# Fitting a helical minibinder to a flavin reductase family protein

A surface of strands and loops poses an awkward chemical problem. Its exposed backbone and charged side chains are already well served by water, and a binder must compensate for whatever water it displaces. A 79-residue minibinder faced such a site on a flavin reductase family protein from Chloroflexota.

Target sequence: MVTKDIFRNNMSRFATGVTVITTLDNDGNVHGMTANAFTSVCLDPPTILVCVDHRANTYQFVESRKQFGVNILRETQKDIGAYFARKPEDRHDDVHYDHRVSKQGFPMIGGALTSLGCRVVGSEAYGDHTIYIAEVDEIVEGNPGKPLLFFESKWLVTMDSDQP

Starting binder: NIDEDLSLYVFVANFADDVLESSDGKDEKLREAALAMYSGAIAYFRYKAETSKHPKFYRNLIRSSQFDEDEFLRLFEAK

The two are predicted to dock like this:
Amino acid sequence: MVTKDIFRNNMSRFATGVTVITTLDNDGNVHGMTANAFTSVCLDPPTILVCVDHRANTYQFVESRKQFGVNILRETQKDIGAYFARKPEDRHDDVHYDHRVSKQGFPMIGGALTSLGCRVVGSEAYGDHTIYIAEVDEIVEGNPGKPLLFFESKWLVTMDSDQP
Amino acid sequence: NIDEDLSLYVFVANFADDVLESSDGKDEKLREAALAMYSGAIAYFRYKAETSKHPKFYRNLIRSSQFDEDEFLRLFEAK
Repeated sequence: MVTKDIFRNNMSRFATGVTVITTLDNDGNVHGMTANAFTSVCLDPPTILVCVDHRANTYQFVESRKQFGVNILRETQKDIGAYFARKPEDRHDDVHYDHRVSKQGFPMIGGALTSLGCRVVGSEAYGDHTIYIAEVDEIVEGNPGKPLLFFESKWLVTMDSDQP
Repeated sequence: NIDEDLSLYVFVANFADDVLESSDGKDEKLREAALAMYSGAIAYFRYKAETSKHPKFYRNLIRSSQFDEDEFLRLFEAK
């Protein structure tokens, strides 16, 4: 039988980039959730998906607004990635991040490799998660750079090709 | 309410793009209207940041647009 711990530990072997999903909360403040359950779906129309736990505050804000930002973090944004991975009660405004509202009204984190403004076009609940299918209405490109990576619960960066 | 004011921000932020598309930025009256609308929206958001129950939201709208004012002016002047 596949237990929750066995499943979680083995899924952690799939190295990913790191995103922060951004929404506006009920007070209009930027709310974020660090996530790696993200992928592109197709190019035409430009479409992505994210999987969101029903217990996360992000779930209720996406249900309410039907839009969100996806911020693909660069290697220098580990503190931001770690901050939004904390439980909300452990977030004490002790990490600085540049947050913005894009021209089309999407909450975004400044300085990311790229930020996507996403409009929900479909969703499907399964178990304790909802899969959101969203079209990308706006892209804010960051400067070239290296991604923040995540593997087996560790924050990683790319390595030089010359290392032994 | 914050949803209506977010819609105002979006409208004003995109009005300059509409002016540039419709006249290639050469219609002086439309350009002046865009600058006036932008300045009016910023003044309104400053007022709301001091009087609203949601001051962080309005400060974020101002910050999101404040460097765009200088680039906005330069973009129109470059045309």

Every structure and every change in binding described here was computed rather than measured.

The binder's first and third helices lay against the target's His99 to Gln104 stretch and reached its Asp27, Gly28 and Arg65. Each candidate carried one or two swaps in the binder and was compared with the reference, the best design up to that point.

## The aromatic side chains

Introducing Phe57Ala was predicted to lower binding to the target. Alanine still met target Gly28, as the ring had, and binder His54 gained a hydrogen bond to target Asp27. Glycine leaves its backbone exposed, and a broad ring probably covered it better than a methyl group.

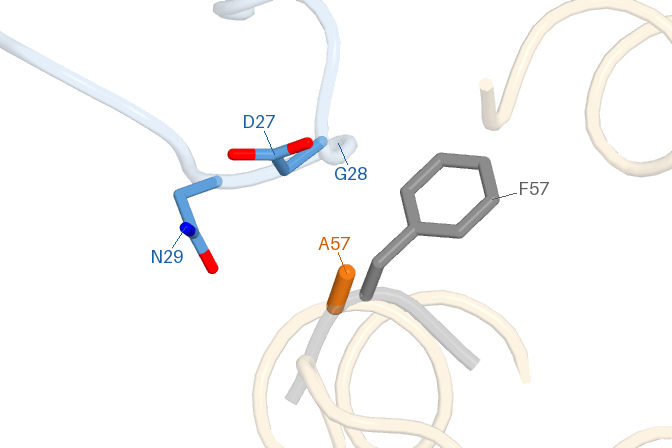
Phe57Ala beside target Asp27, Gly28 and Asn29, with the old side chain gray, the new one orange and target residues blue. Only one of the repeated predictions is pictured each time, with dashes for its possible hydrogen bonds; only those that persist from model to model count as bonds in the text.

The Tyr9Leu variant was expected to show far weaker binding than the reference. Tyrosine had rested against target Val101 and hydrogen-bonded to its backbone, whereas the variant could not be placed reliably. Leucine presumably lacked both the reach and the hydroxyl for that job.

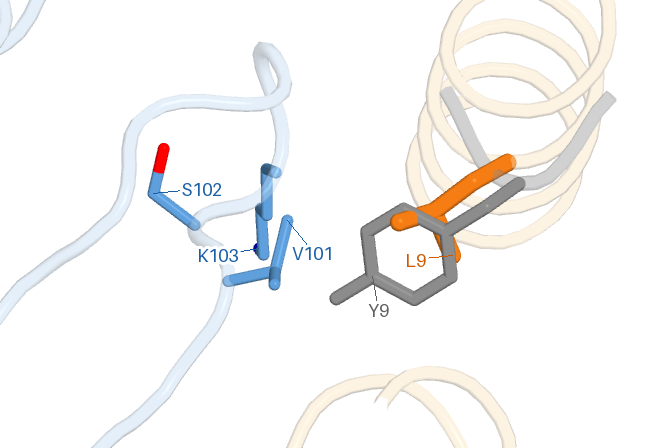
Tyr9Leu near target Val101, Ser102 and Lys103.

Against the reference, Phe57Tyr with Asn60Glu was predicted to make a far poorer binder. The original residues had contacted target Gly28 and His99 respectively, the latter through a hydrogen bond. No dependable arrangement emerged for the pair, so neither swap could be blamed alone.

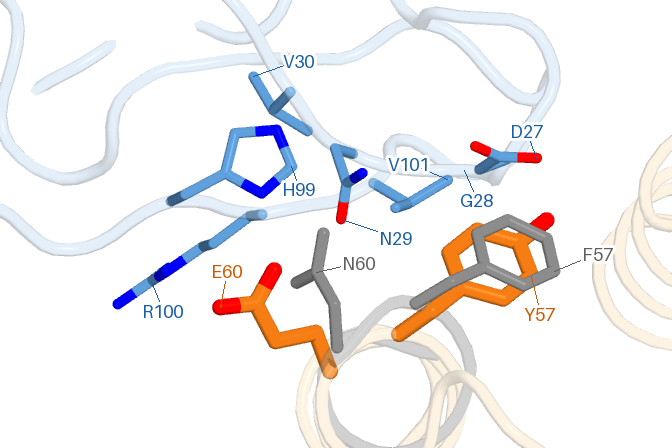
Phe57Tyr and Asn60Glu with target Asp27 to Val30 and His99 to Val101.

## Around the rim

For the Asp17Val variant, the computed strength of binding shrank sharply. Aspartate had only grazed target Lys103, yet without it the binder's placement became uncertain. So slight a contact hardly explains the result, although a negative charge near lysine may have mattered.

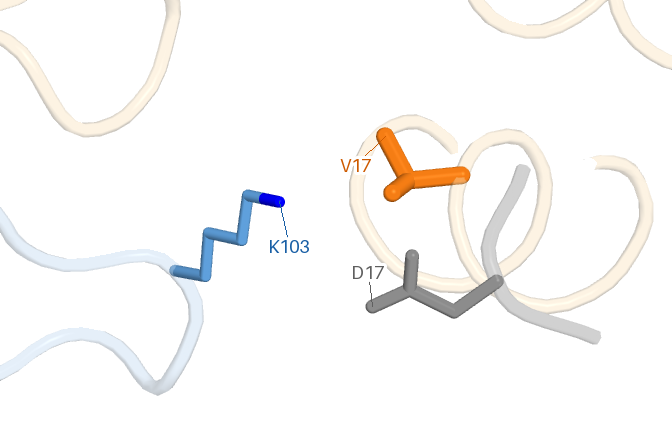
Asp17Val, laid onto the earlier design's pose, near target Lys103.

Introducing Ile2Val and Phe67Ile was predicted to raise binding, and this candidate became the reference. Valine eased away from target Asp27, while position 67 stayed at the fringe of target Arg100. Binder Tyr9 and Asn60 picked up contacts with that arginine, but hydrogen bonds to target His99 and the Lys103 backbone disappeared. The benefit may have come from a general resettling, with neither swap isolated as its cause.

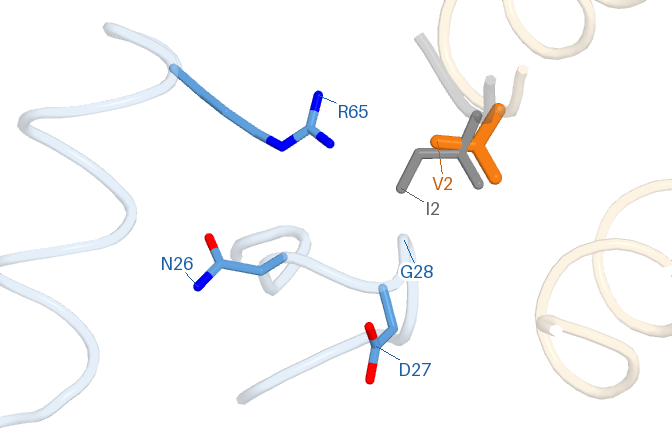
Ile2Val near target Asn26, Asp27, Gly28 and Arg65.

The Phe57Arg variant was expected to bind far more weakly than the new reference. The ring had covered target Gly28, and with arginine no trustworthy complex was found. A flexible, charged chain was probably a poor substitute for a flat, nonpolar face.

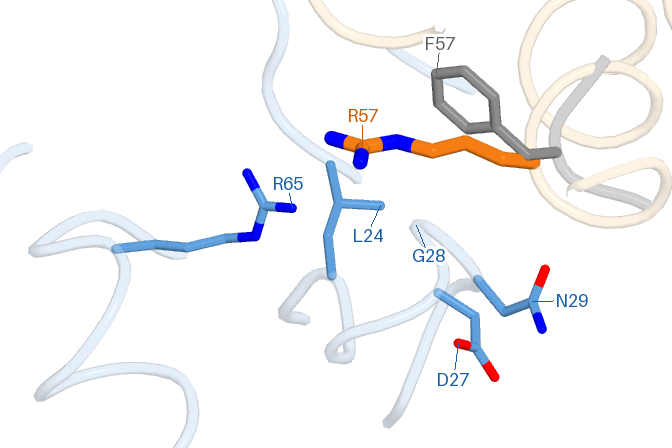
Phe57Arg, laid onto the earlier design's pose, near target Leu24, Asp27 to Asn29 and Arg65.

Against the reference, Asp3Ala was predicted to leave a far poorer binder. The salt bridge to target Arg65 vanished, alanine found no lasting partner, and binder Tyr9 lost its hydrogen bond to target Arg100. The charge pair likely anchored this end of the first helix.

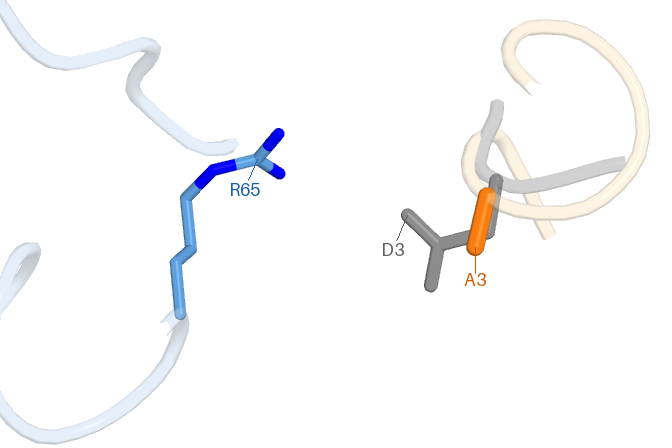
Asp3Ala opposite target Arg65.

## Along the His99 to Gln104 stretch

With Asn60Thr and Asp68Asn, the modelled strength of binding grew, and both swaps were carried forward. Threonine kept asparagine's contacts with target His99 and Arg100 and added a hydrogen bond to the histidine. Binder position 68 stayed against target Lys103 but gave up its salt bridge to target Arg100, which binder Ile67 now touched more fully. Binder Tyr9 and Arg63 also lost hydrogen bonds, so the contacts gave no simple explanation for the joint gain.

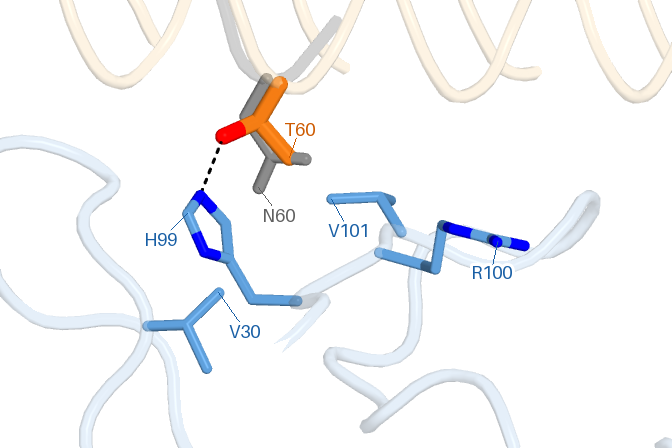
Asn60Thr with target Val30, His99, Arg100 and Val101.

Introducing Val10Gln and Phe57Tyr was predicted to lower binding greatly. Both positions kept their partners, target Gln104 and Gly28, and glutamine even added a hydrogen bond to the Gln104 backbone. However, binder Asp3 lost its bridge to target Arg65, which may have outweighed the new bond.

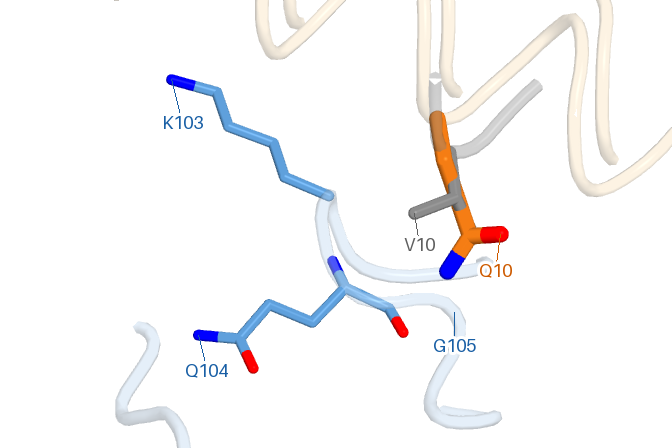
Val10Gln beside target Lys103, Gln104 and Gly105.

The Asp17Glu variant was expected to show stronger binding than the reference, and it replaced that design. By now aspartate lay against target Lys103 in a salt bridge, and glutamate did the same. Its extra methylene perhaps let the charges meet with less strain.

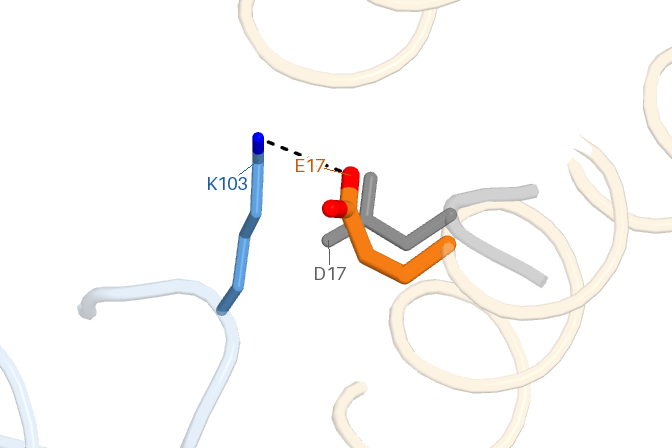
Asp17Glu opposite target Lys103.

## The third helix, facing Gly28 and Asp98 to Arg100

Against this reference, Phe57Thr with Ile67Glu was predicted to give a far poorer binder. Phenylalanine had covered target Gly28 while its backbone hydrogen-bonded to target Asn29. Threonine hydrogen-bonded to both, and glutamate turned simple contact with target Arg100 into a salt bridge. These polar bonds may not have repaid the displaced water and lost nonpolar surface.

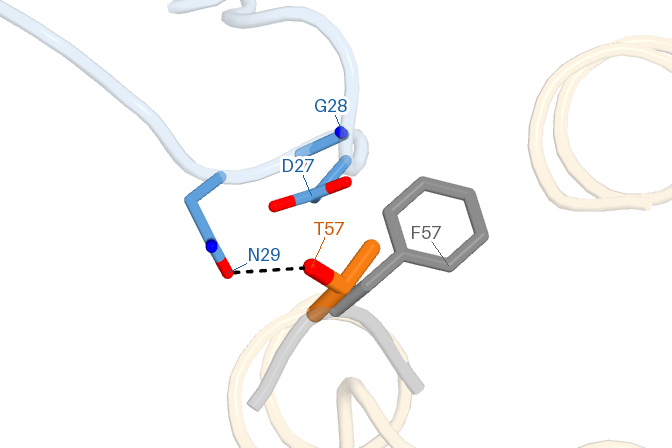
Phe57Thr beside target Asp27, Gly28 and Asn29.

For Phe57Tyr alone, the computed strength of binding shrank. The ring remained on target Gly28, but the backbone hydrogen bond to target Asn29 was lost. Accommodating the hydroxyl may have nudged the residue out of position.

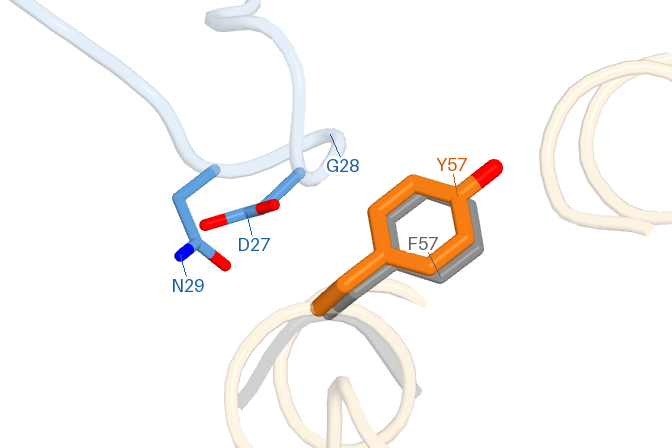
Phe57Tyr beside target Asp27, Gly28 and Asn29.

Introducing Phe57Arg and Arg63Trp was predicted to lower binding steeply. In place of the ring's close fit, arginine merely skimmed target Asp27, Gly28 and Asn29. Tryptophan traded a salt bridge with target Asp98 for a hydrogen bond. The earlier result for Phe57Arg alone made it the likelier culprit.

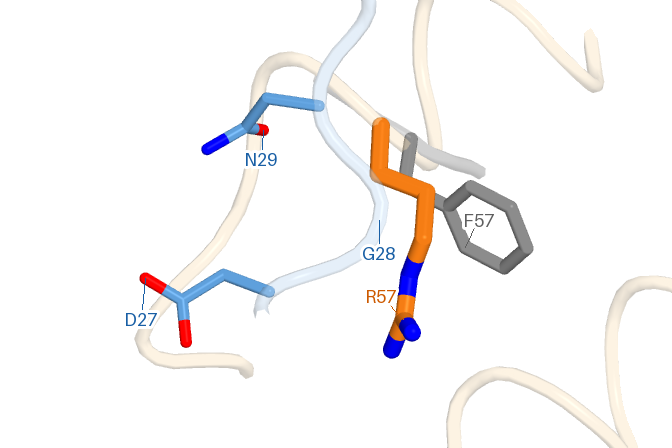
Phe57Arg near target Asp27, Gly28 and Asn29.

The variant with Glu17Asp and Arg63Trp was expected to bind on par with the reference, which stayed in place. Aspartate preserved the bridge to target Lys103, tryptophan again hydrogen-bonded to target Asp98, and binder Lys56 gained a bridge to target Asp93. Tryptophan thus seemed tolerable, and may have offset the return to the shorter acid.

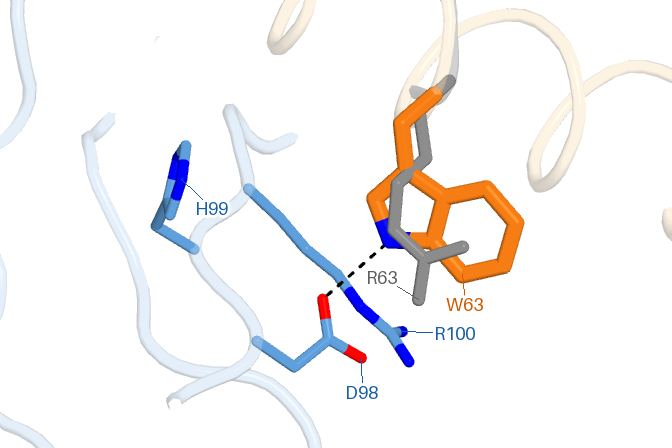
Arg63Trp with target Asp98, His99 and Arg100.

## Around the Lys103 loop

Against the reference, Ala13Gly with Glu71Asp was predicted to leave a poorer binder. Both shortened side chains withdrew from target Lys103, removing alanine's contact and glutamate's salt bridge, and binder Glu17 no longer nestled against it. Either swap could have loosened the enclosure around the lysine, and glycine also tends to destabilize helices.

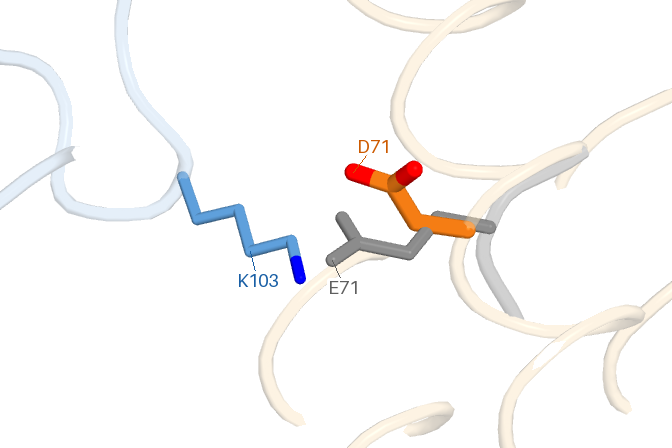
Glu71Asp opposite target Lys103.

With Val10Ile and Thr60Asn, the modelled strength of binding fell. Isoleucine extended valine's contact with target Gln104 to Gly105, while asparagine matched threonine's contacts with target His99 and Arg100. Nothing in these contacts explained the decline.

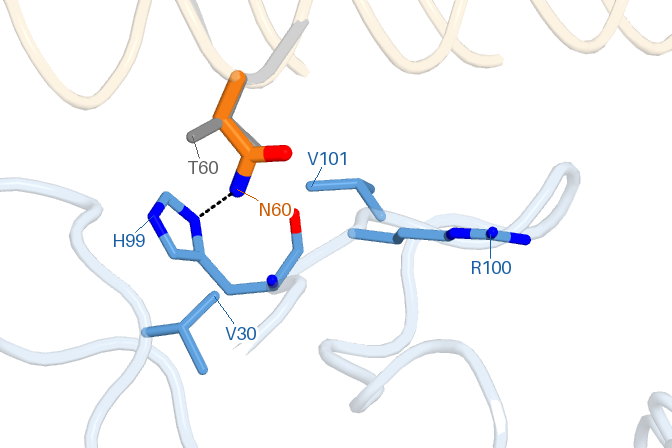
Thr60Asn with target Val30, His99, Arg100 and Val101.

Introducing Tyr9Ile and Val10Ala was predicted to lower binding greatly. Tyrosine had hydrogen-bonded to the backbone of target Val101 and Ser102, whereas isoleucine scarcely reached the strand. Alanine still met target Gln104, and binder Leu6 gained contacts with target Leu24 and Gly105. The result echoed Tyr9Leu, although Val10Ala may have contributed.

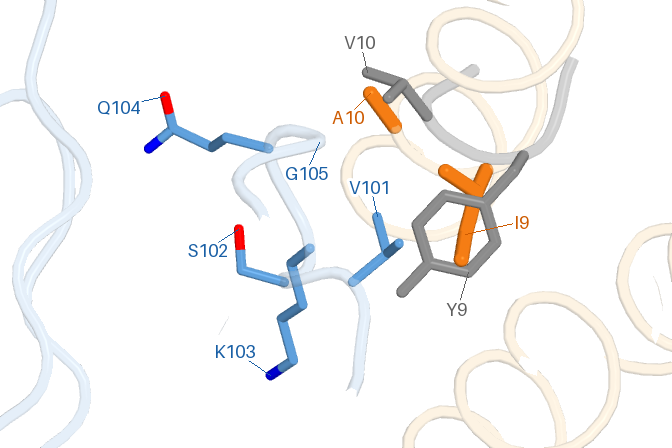
Tyr9Ile and Val10Ala along target Val101 to Gly105.

## The interface as a whole

The best design carried Ile2Val, Asp17Glu, Asn60Thr, Phe67Ile and Asp68Asn. It was predicted to bind far better than the starting binder, with a confidently modelled interface.

Final binder: NVDEDLSLYVFVANFAEDVLESSDGKDEKLREAALAMYSGAIAYFRYKAETSKHPKFYRTLIRSSQINEDEFLRLFEAK

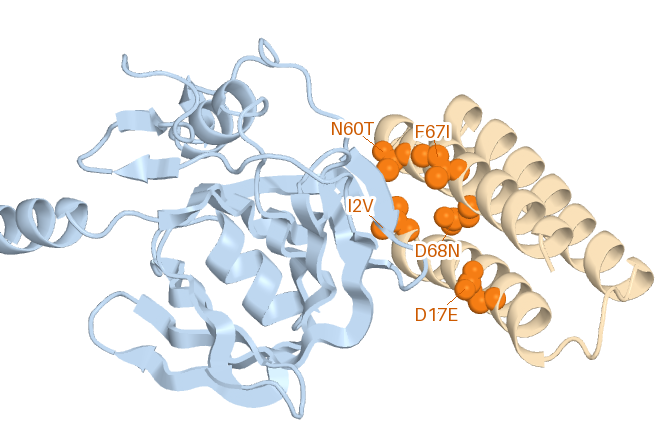
The final complex, with the target pale blue, the binder pale orange and side chains that differ from the start as orange spheres.

The predictions favored two aromatic anchors on the binder: tyrosine at 9, bonding to the backbone of target Val101 and Ser102, and phenylalanine at 57, covering target Gly28. They also favored acids facing the target's positive charges, with binder Asp3 at target Arg65 and binder Glu17 at target Lys103. On the less direct evidence of paired swaps, they supported binder Glu71 and Ala13 around that same lysine, Val10 against target Gln104, and Thr60 against target His99.

They argued against aliphatic replacements for Tyr9, against small, polar or charged replacements for Phe57, and against removing the charge at binder positions 3 or 17. Extra hydrogen bonds or salt bridges did not rescue predicted binding in candidates that lost one of these anchors.